Interviewer: One arginine in a target loop offers its backbone to the binder for hydrogen bonding. The target is a D-isomer specific 2-hydroxyacid dehydrogenase catalytic domain-containing protein from Pentapetalae.

Its sequence: MEAIGVLMMCPMSDYLETQLEKRFNLFKLWNFPEKNEFLKSNANSVRAVVGNATAGASAELIESLPKLEIVSSFSVGLDKVDLGKCREKGIRVTNTPDVLTDDVADLAIGLMLATLRGLCECDRYVRSGGWKKGDFKLTTKV

The starting nanobody, numbered sequentially: QVQLVESGGGLVQAGGSLRLSCAASGSISRIFMMGWYRQAPGKQRELVAAIFSSGSIFYADSVKGRFTLSRDNAKNTVYLQMNSLKPEDTAVYYCNVIDGDAYWGQGTQVTVSS

Predicted complex (target, then binder):
């Protein structure tokens, strides 16, 4: 199974970090003193961004990540996520409450996996005329 | 490989009830999440309810108090009891099961007439 790159924008819970490391190739942005050099080397590997109310996904970041499919924000609001740029590029956005409990982390990971690892959809899509890529929206809130 | 079999959809008048079921079979070892998404015509698929391996259950705000998710772990089956149905609940409902990979059912139509 191919490792999927996930960019974690800032430290959050230890549980979330551990669960992301188990399932993904996790890039912790705060470990890279030169963010532009990180992007030059790793941009094509990143398919998801994980942020919160203070560390989100600007238009500039979104443009620098050509393989990005989902932005998962641990925040009530999405003020730090450029929703227009996400819509333009077909990038899904999810949000959860700022209170990052283990249950909230599991919900976010479930939404990410449903977006990034939909195996049976390929078979069902071909045979049954199921849902199309791009019609899929994962959100508890807009 | 994993197969999901959905049942229980149909046509119902507003205020009525339906019970959806989804049975997962095949090479599933550890289920992280089982639940239901729905997609109305012209809309994106949205999460309705999910139960996690922890036992915790999530409900979308639009269905809280009306829908109840339950799970039979011995049968790898999840049920969605939908009460007090509204026309806005009209959609194709998709079972979703995650064990590291995400598996989707074929979808079952729910139509709520006014």
């Amino acid at each position: 199974m191919e490792a999927i790159g996930v960019l974690m924008m800032c430290p959050m819970s230890d549980y979330l970090e551990t669960q992301l490391e188990k399932r993904f190739n996790l890039f912790k942005l705060w470990n890279f003193p030169e963010k532009n050099e990180f992007l030059k080397s790793n941009a094509n590997s990143v398919r998801a961004v994980v942020g919160n109310a203070t560390a989100g996904a600007s238009a500039e970041l979104i443009e620098s990540l050509p393989k990005l499919e989902i932005v998962s924000s641990f925040s009530v609001g999405l003020d730090k996520v450029d929703l227009g740029k996400c819509r333009e590029k077909g990038i899904r956005v999810t949000n959860t409450p700022d209170v990052l409990t283990d249950d909230v982390a599991d919900l976010a990971i479930g939404l990410m996996l449903a977006t990034l690892r939909g195996l049976c959809e390929c078979d069902r899509y071909v045979r049954s005329g199921g849902w199309k890529k791009g019609d899929f929206k994962l959100t508890t809130k807009v | 490989q994993v197969q999901l079999v959905e049942s229980g959809g149909g046509l119902v008048q507003a205020g009525g009830s339906l019970r959806l079921s989804c049975a997962a079979s095949g090479s599933i070892s550890r289920i992280f999440m089982m639940g239901w998404y729905r997609q109305a015509p012209g809309k994106q698929r949205e999460l309705v309810a999910a139960i996690f391996s922890s036992g915790s259950i999530f409900y979308a705000d639009s269905v809280k108090g009306r829908f109840t998710l339950s799970r039979d772990n011995a049968k790898n089956t999840v049920y969605l009891q939908m009460n007090s149905l509204k026309p806005e609940d009209t959609a194709v409902y998709y079972c979703n099961v995650i064990d590291g990979d995400a598996y989707w059912g074929q979808g079952t139509q729910v139509t709520v007439s006014s």

Designer: That arginine is the target's R117, beside a helix running through D103 to A114. All structures and binding outcomes here are computed, not measured. Each mutant is compared with the parent, the best design so far, and every swap is in the binder.

Interviewer: Take F58D+G100D+D101N. In CDR2, F58 rests on the target's L107 and T140. In CDR3, G100 grazes L113 and R117, and D101 meets M1 and L119. True or false: mutant and parent bind about equally?

Designer: False; the mutant is predicted to bind worse, with no reliable pose. Aspartate may suit L107 poorly, but no swap is isolated.

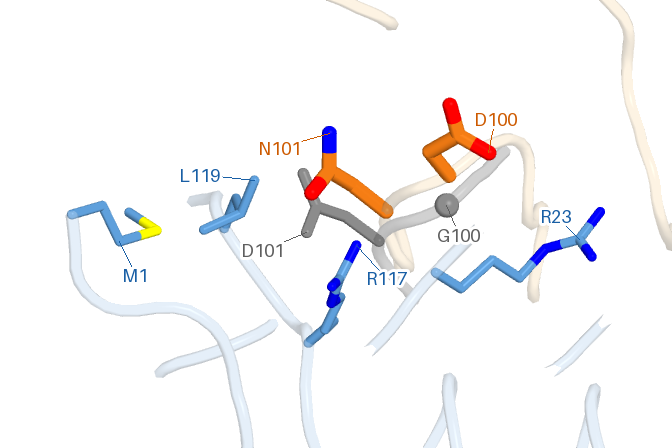
D101N and G100D near the target's M1, R117 and L119, with old side chains gray, new ones orange and target residues blue. Dashes in these pictures mark polar contacts in a single prediction; some don't hold up in repeat predictions, and the text doesn't count them.

Interviewer: CDR1's F32 lies against the target's D106, I109 and L113. What happens to affinity with F32W?

Designer: Predicted affinity falls sharply, and the pose is uncertain. The larger ring may not fit with its neighbors unchanged.

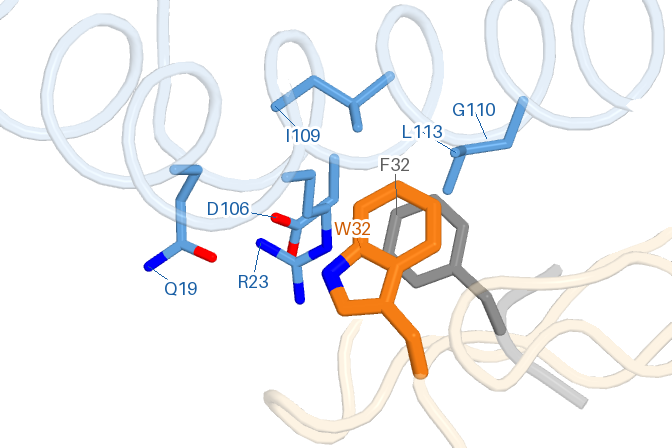
F32W beside the target's D106, I109 and L113.

Interviewer: Does F32L+F58N+G100R, changing those helix contacts and the glycine near R117, improve affinity?

Designer: No, predicted affinity is far poorer, with no dependable pose. Losing both rings could remove too much hydrophobic surface.

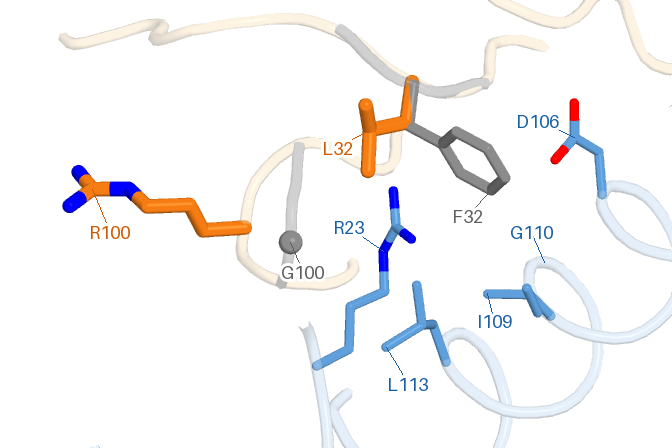
F32L and G100R overlaid on the parent's pose, with the target's D106, I109 and L113.

Interviewer: Take S56N+F58S+A102K. Besides F58 on L107, this changes CDR2's S56, hydrogen-bonded to the target's D103, and CDR3's A102, which touches A114 and pairs backbones with R117 and L119. Binding stays about equal: true or false?

Designer: False; modelled binding is far worse, and no pose is convincing. Lysine might crowd the backbone pairing, though any swap could be responsible.

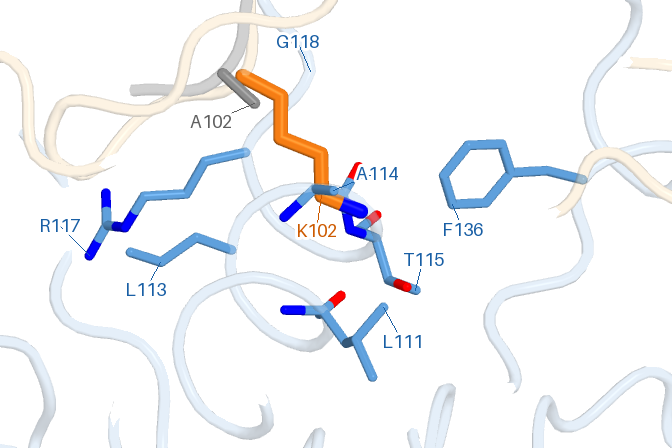
A102K overlaid on the parent's pose, with the target's A114 and R117.

Interviewer: CDR2's F52 sits on the target's D106 and L107. What does F52Y do to affinity?

Designer: Predicted affinity drops steeply, without a trustworthy pose. There may be no room for the added hydroxyl.

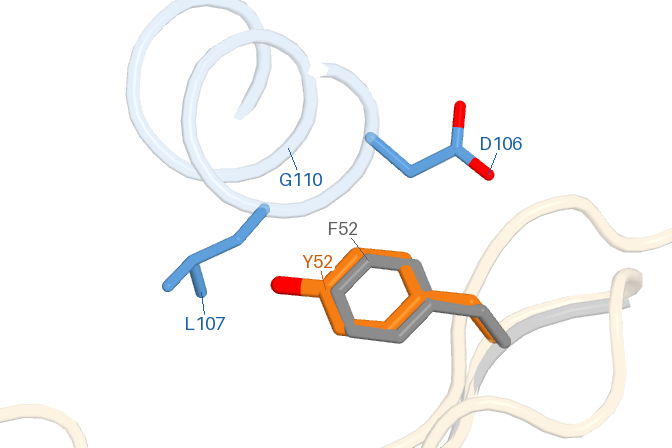
F52Y overlaid on the parent's pose, with the target's D106 and L107.

Interviewer: CDR3's I98 covers the target's G110, L113 and A114. Does I98V improve affinity?

Designer: No, computed affinity is poorer. Valine keeps only L113, while the pose shifts and the binder's M33 reaches G110. Isoleucine's extra carbon probably fills the space over the small glycine and alanine.

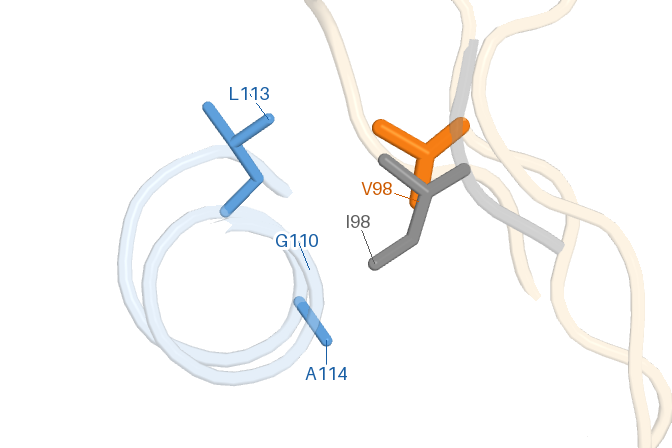
I98V with the target's G110, L113 and A114.

Interviewer: F32I+D101Q+A102V alters the ring on I109 and both CDR3 residues touching L119. Is it true that binding stays about equal?

Designer: No, it is predicted to be far worse. With no credible pose, contacts cannot explain why.

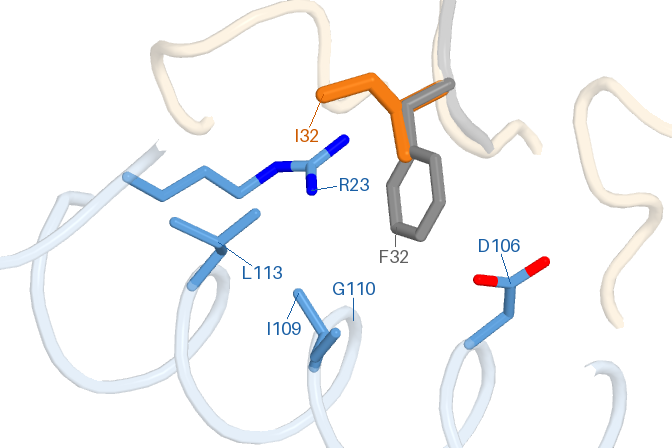
F32I overlaid on the parent's pose, with the target's D106, I109 and L113.

Interviewer: F32W+F52L+S56G changes both rings on D106 and the serine bonded to D103. What happens to affinity?

Designer: Predicted affinity falls. In a shifted pose, W32 meets the target's R23, D106, I109 and G110, L52 meets D103 and D106, and G56 only brushes D103, which now bonds to the binder's S54. CDR3 loses some packing on A114 and L119. The accompanying swaps may make room for tryptophan, but the combination still trails the parent.

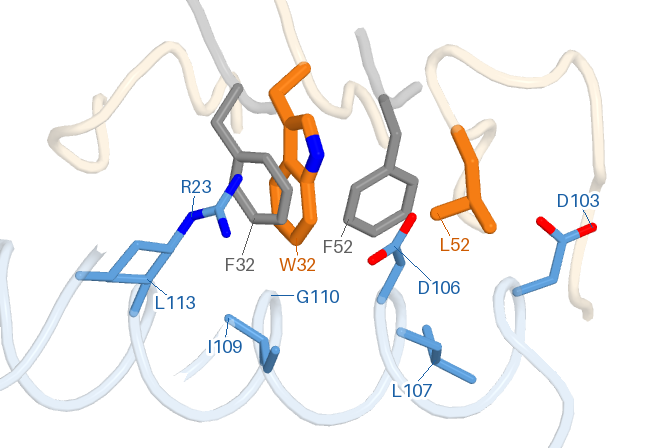
F32W and F52L with the target's R23, D103, D106 and I109.

Interviewer: Does F58K, replacing only the ring on L107 and T140, improve affinity?

Designer: No, expected affinity is far poorer, and the pose is unresolved. A flexible, charged side chain probably covers leucine badly.

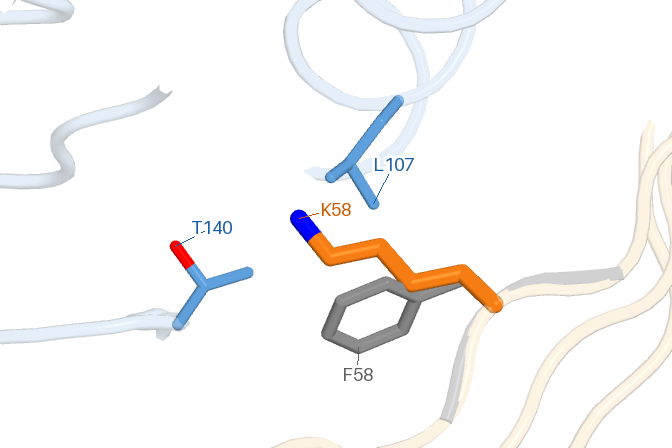
F58K overlaid on the parent's pose, with the target's L107 and T140.

Interviewer: F52V replaces the ring on D106 and L107. True or false: binding is about equal?

Designer: False; the mutant is predicted to bind better and becomes the parent. Valine keeps both contacts and adds D103. As the pose shifts, the binder's F32 gains G110 and M33 gains L107 and G110, while F32 leaves L113 and F58 leaves T140. A compact side chain may let the helix settle closer, which also fits tyrosine's poor showing.

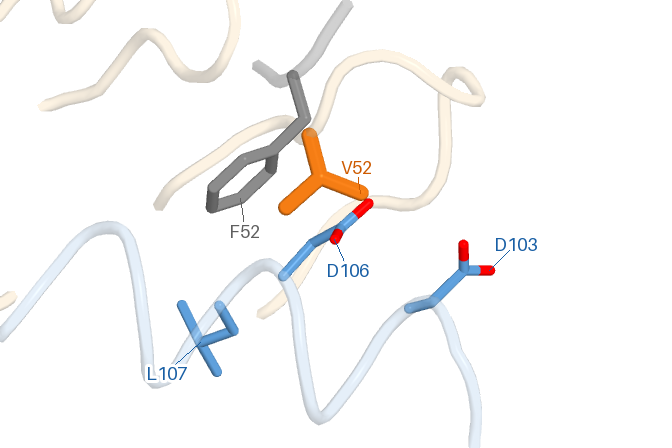
F52V with the target's D103, D106 and L107.

Interviewer: G100 still only skims L113 and R117. What happens with G100R alone?

Designer: Predicted affinity holds steady, so the parent stays. The new arginine lies near the like-charged R117, and the binder's R45 gains the target's W131 as the pose moves. Those effects may cancel.

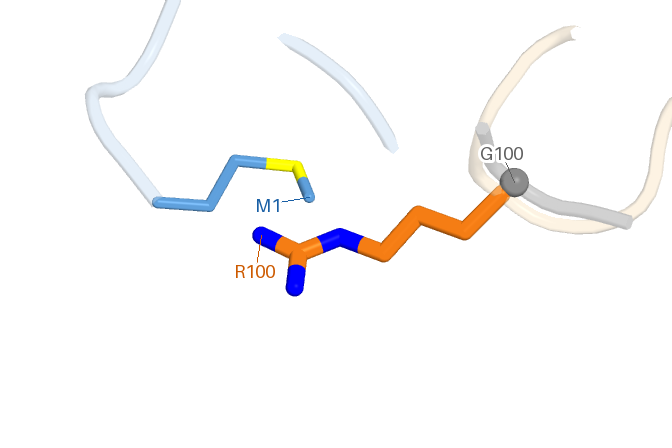
G100R with the target's M1.

Interviewer: F32 now touches R23, D106, I109 and G110, CDR2's S54 bonds to D103, and D101 touches L119. Does F32L+S54Y+D101P improve affinity?

Designer: No, modelled affinity is far poorer, with no reliable pose. Tyrosine could disrupt the hydrogen bond, or proline distort CDR3; the swaps cannot be separated.

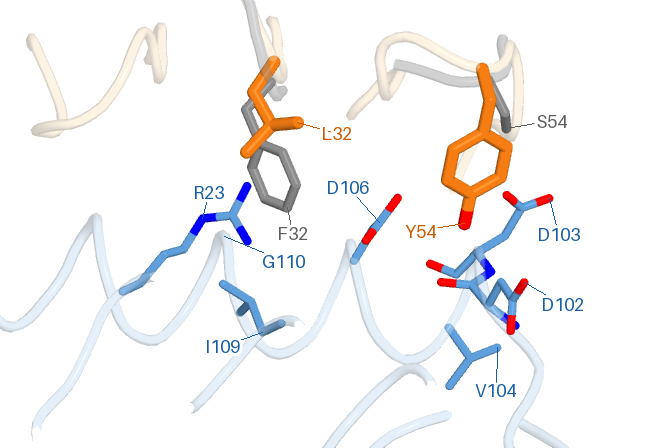
F32L and S54Y overlaid on the parent's pose, with the target's D103, D106 and I109.

Interviewer: Take N96V+G100R+Y103F, all in CDR3. N96 grazes the target's A114, G100 grazes L113 and R117, and Y103 rests on L119. About equal binding: true or false?

Designer: False; predicted binding is better, and all three swaps join F52V in the parent. V96 and F103 make no lasting target contact, and R100 only brushes M1, L113 and R117. The pose shifts: F32 regains L113, while the binder's M33, Y37 and V52 lose L107, L111 and D103, respectively. These contacts don't explain the gain, and G100R alone made little difference.

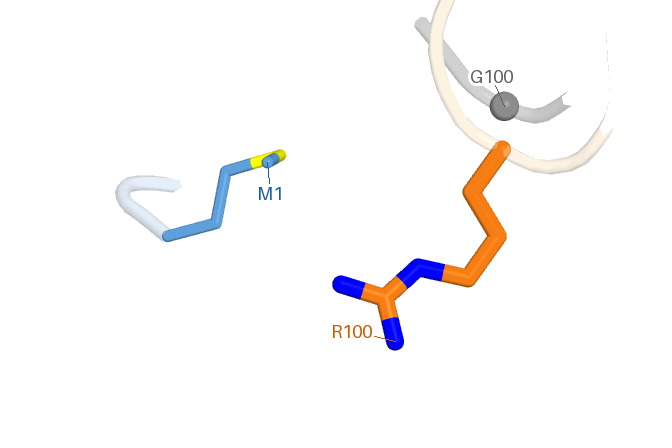
G100R with the target's M1.

Interviewer: In CDR2, A50 lightly touches L107 and S53 lightly touches D106. What happens with A50E+S53D+R100G, which also removes the arginine skimming R117?

Designer: Predicted affinity falls sharply. E50 grazes G110, D53 has no steady partner, and G100 grazes L113 and R117. In the shifted pose, F32 loses G110, V52 loses L107 and I98 loses A114. The new acids may be repelled by the target's D103 and D106, though neither is isolated.

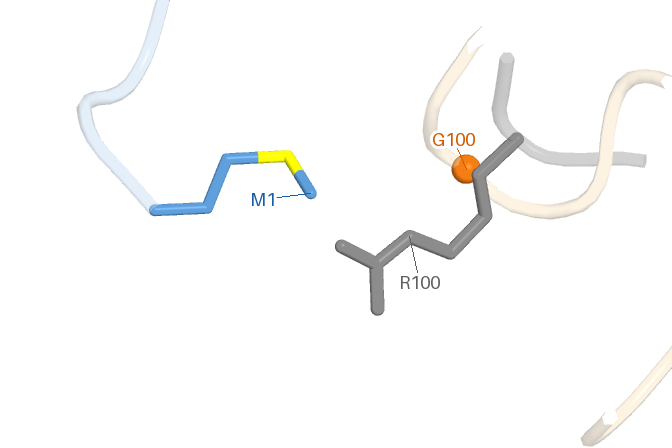
R100G with the target's M1.

Interviewer: F58 now lies on the target's D103, V104 and L107. Does F58Y improve affinity?

Designer: No, computed affinity is far poorer. Tyrosine keeps D103 and L107 but loses V104. The pose moves, F32 leaves L113, and A102 loses its backbone bond to R117. The hydroxyl seems to fit poorly, with effects across the interface.

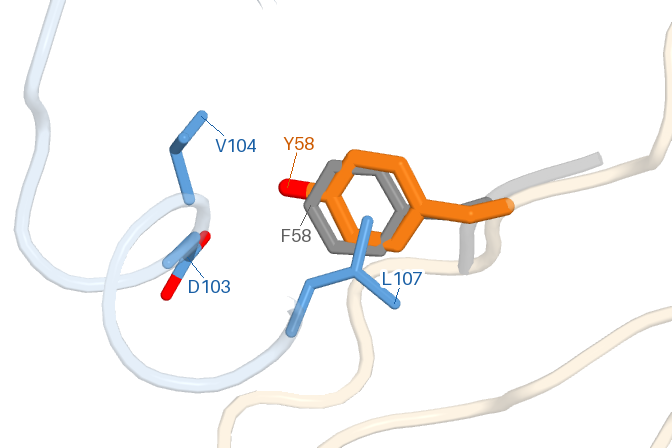
F58Y with the target's D103, V104 and L107.

Interviewer: R100F replaces the arginine brushing M1, L113 and R117. True or false: binding stays about equal?

Designer: False; it is predicted to be worse. The ring settles against R117, and M33 regains L107 in a shifted pose. Added contact evidently isn't enough, and the contacts don't explain the loss.

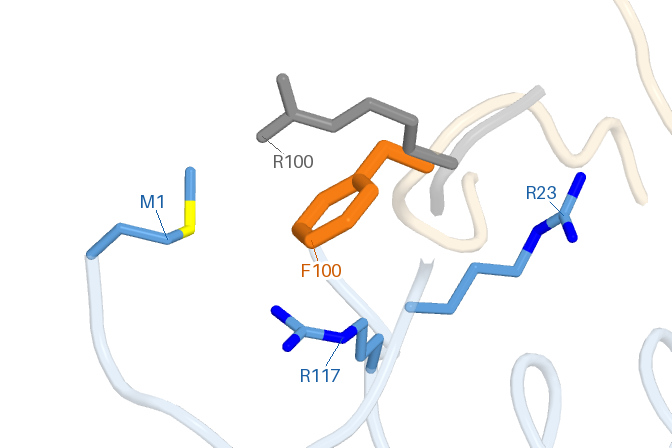
R100F with the target's M1, R23 and R117.

Interviewer: Which design comes out best?

Designer: F52V+N96V+G100R+Y103F, predicted to bind far better than the start, with moderate confidence in its interface.

Its sequence: QVQLVESGGGLVQAGGSLRLSCAASGSISRIFMMGWYRQAPGKQRELVAAIVSSGSIFYADSVKGRFTLSRDNAKNTVYLQMNSLKPEDTAVYYCVVIDRDAFWGQGTQVTVSS

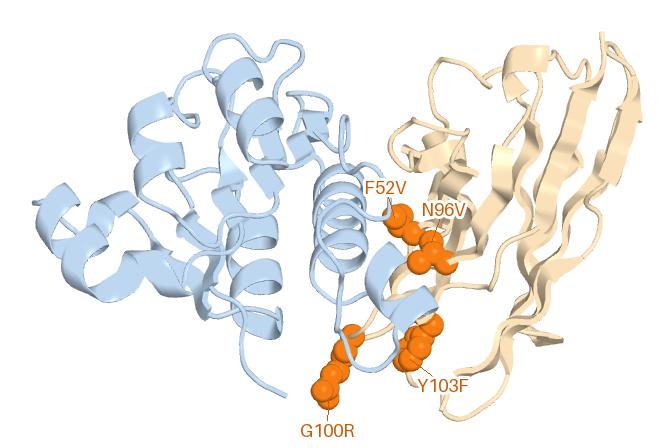
The final complex, with the target pale blue, the binder pale orange and side chains that differ from the start as orange spheres.

Interviewer: What does this target want from a binder?

Designer: The predictions favor closely fitted hydrophobic side chains along its helix: phenylalanine at binder position 32 over I109, G110 and L113, compact valine at 52 against D106 and L107, phenylalanine at 58 over V104 and L107, and isoleucine at 98 spanning G110 to A114.

Polar contacts flank that core in the final model. The binder's S54 and S56 bond to the target's D103, while D101 forms a salt bridge with R117 and A102 pairs with its backbone. The binder's V96, R100 and F103 are favored as a set.

The predictions argue against tyrosine at 52 or 58, lysine at 58, tryptophan at 32, valine at 98 and phenylalanine at 100, and more tentatively against extra acids in CDR2.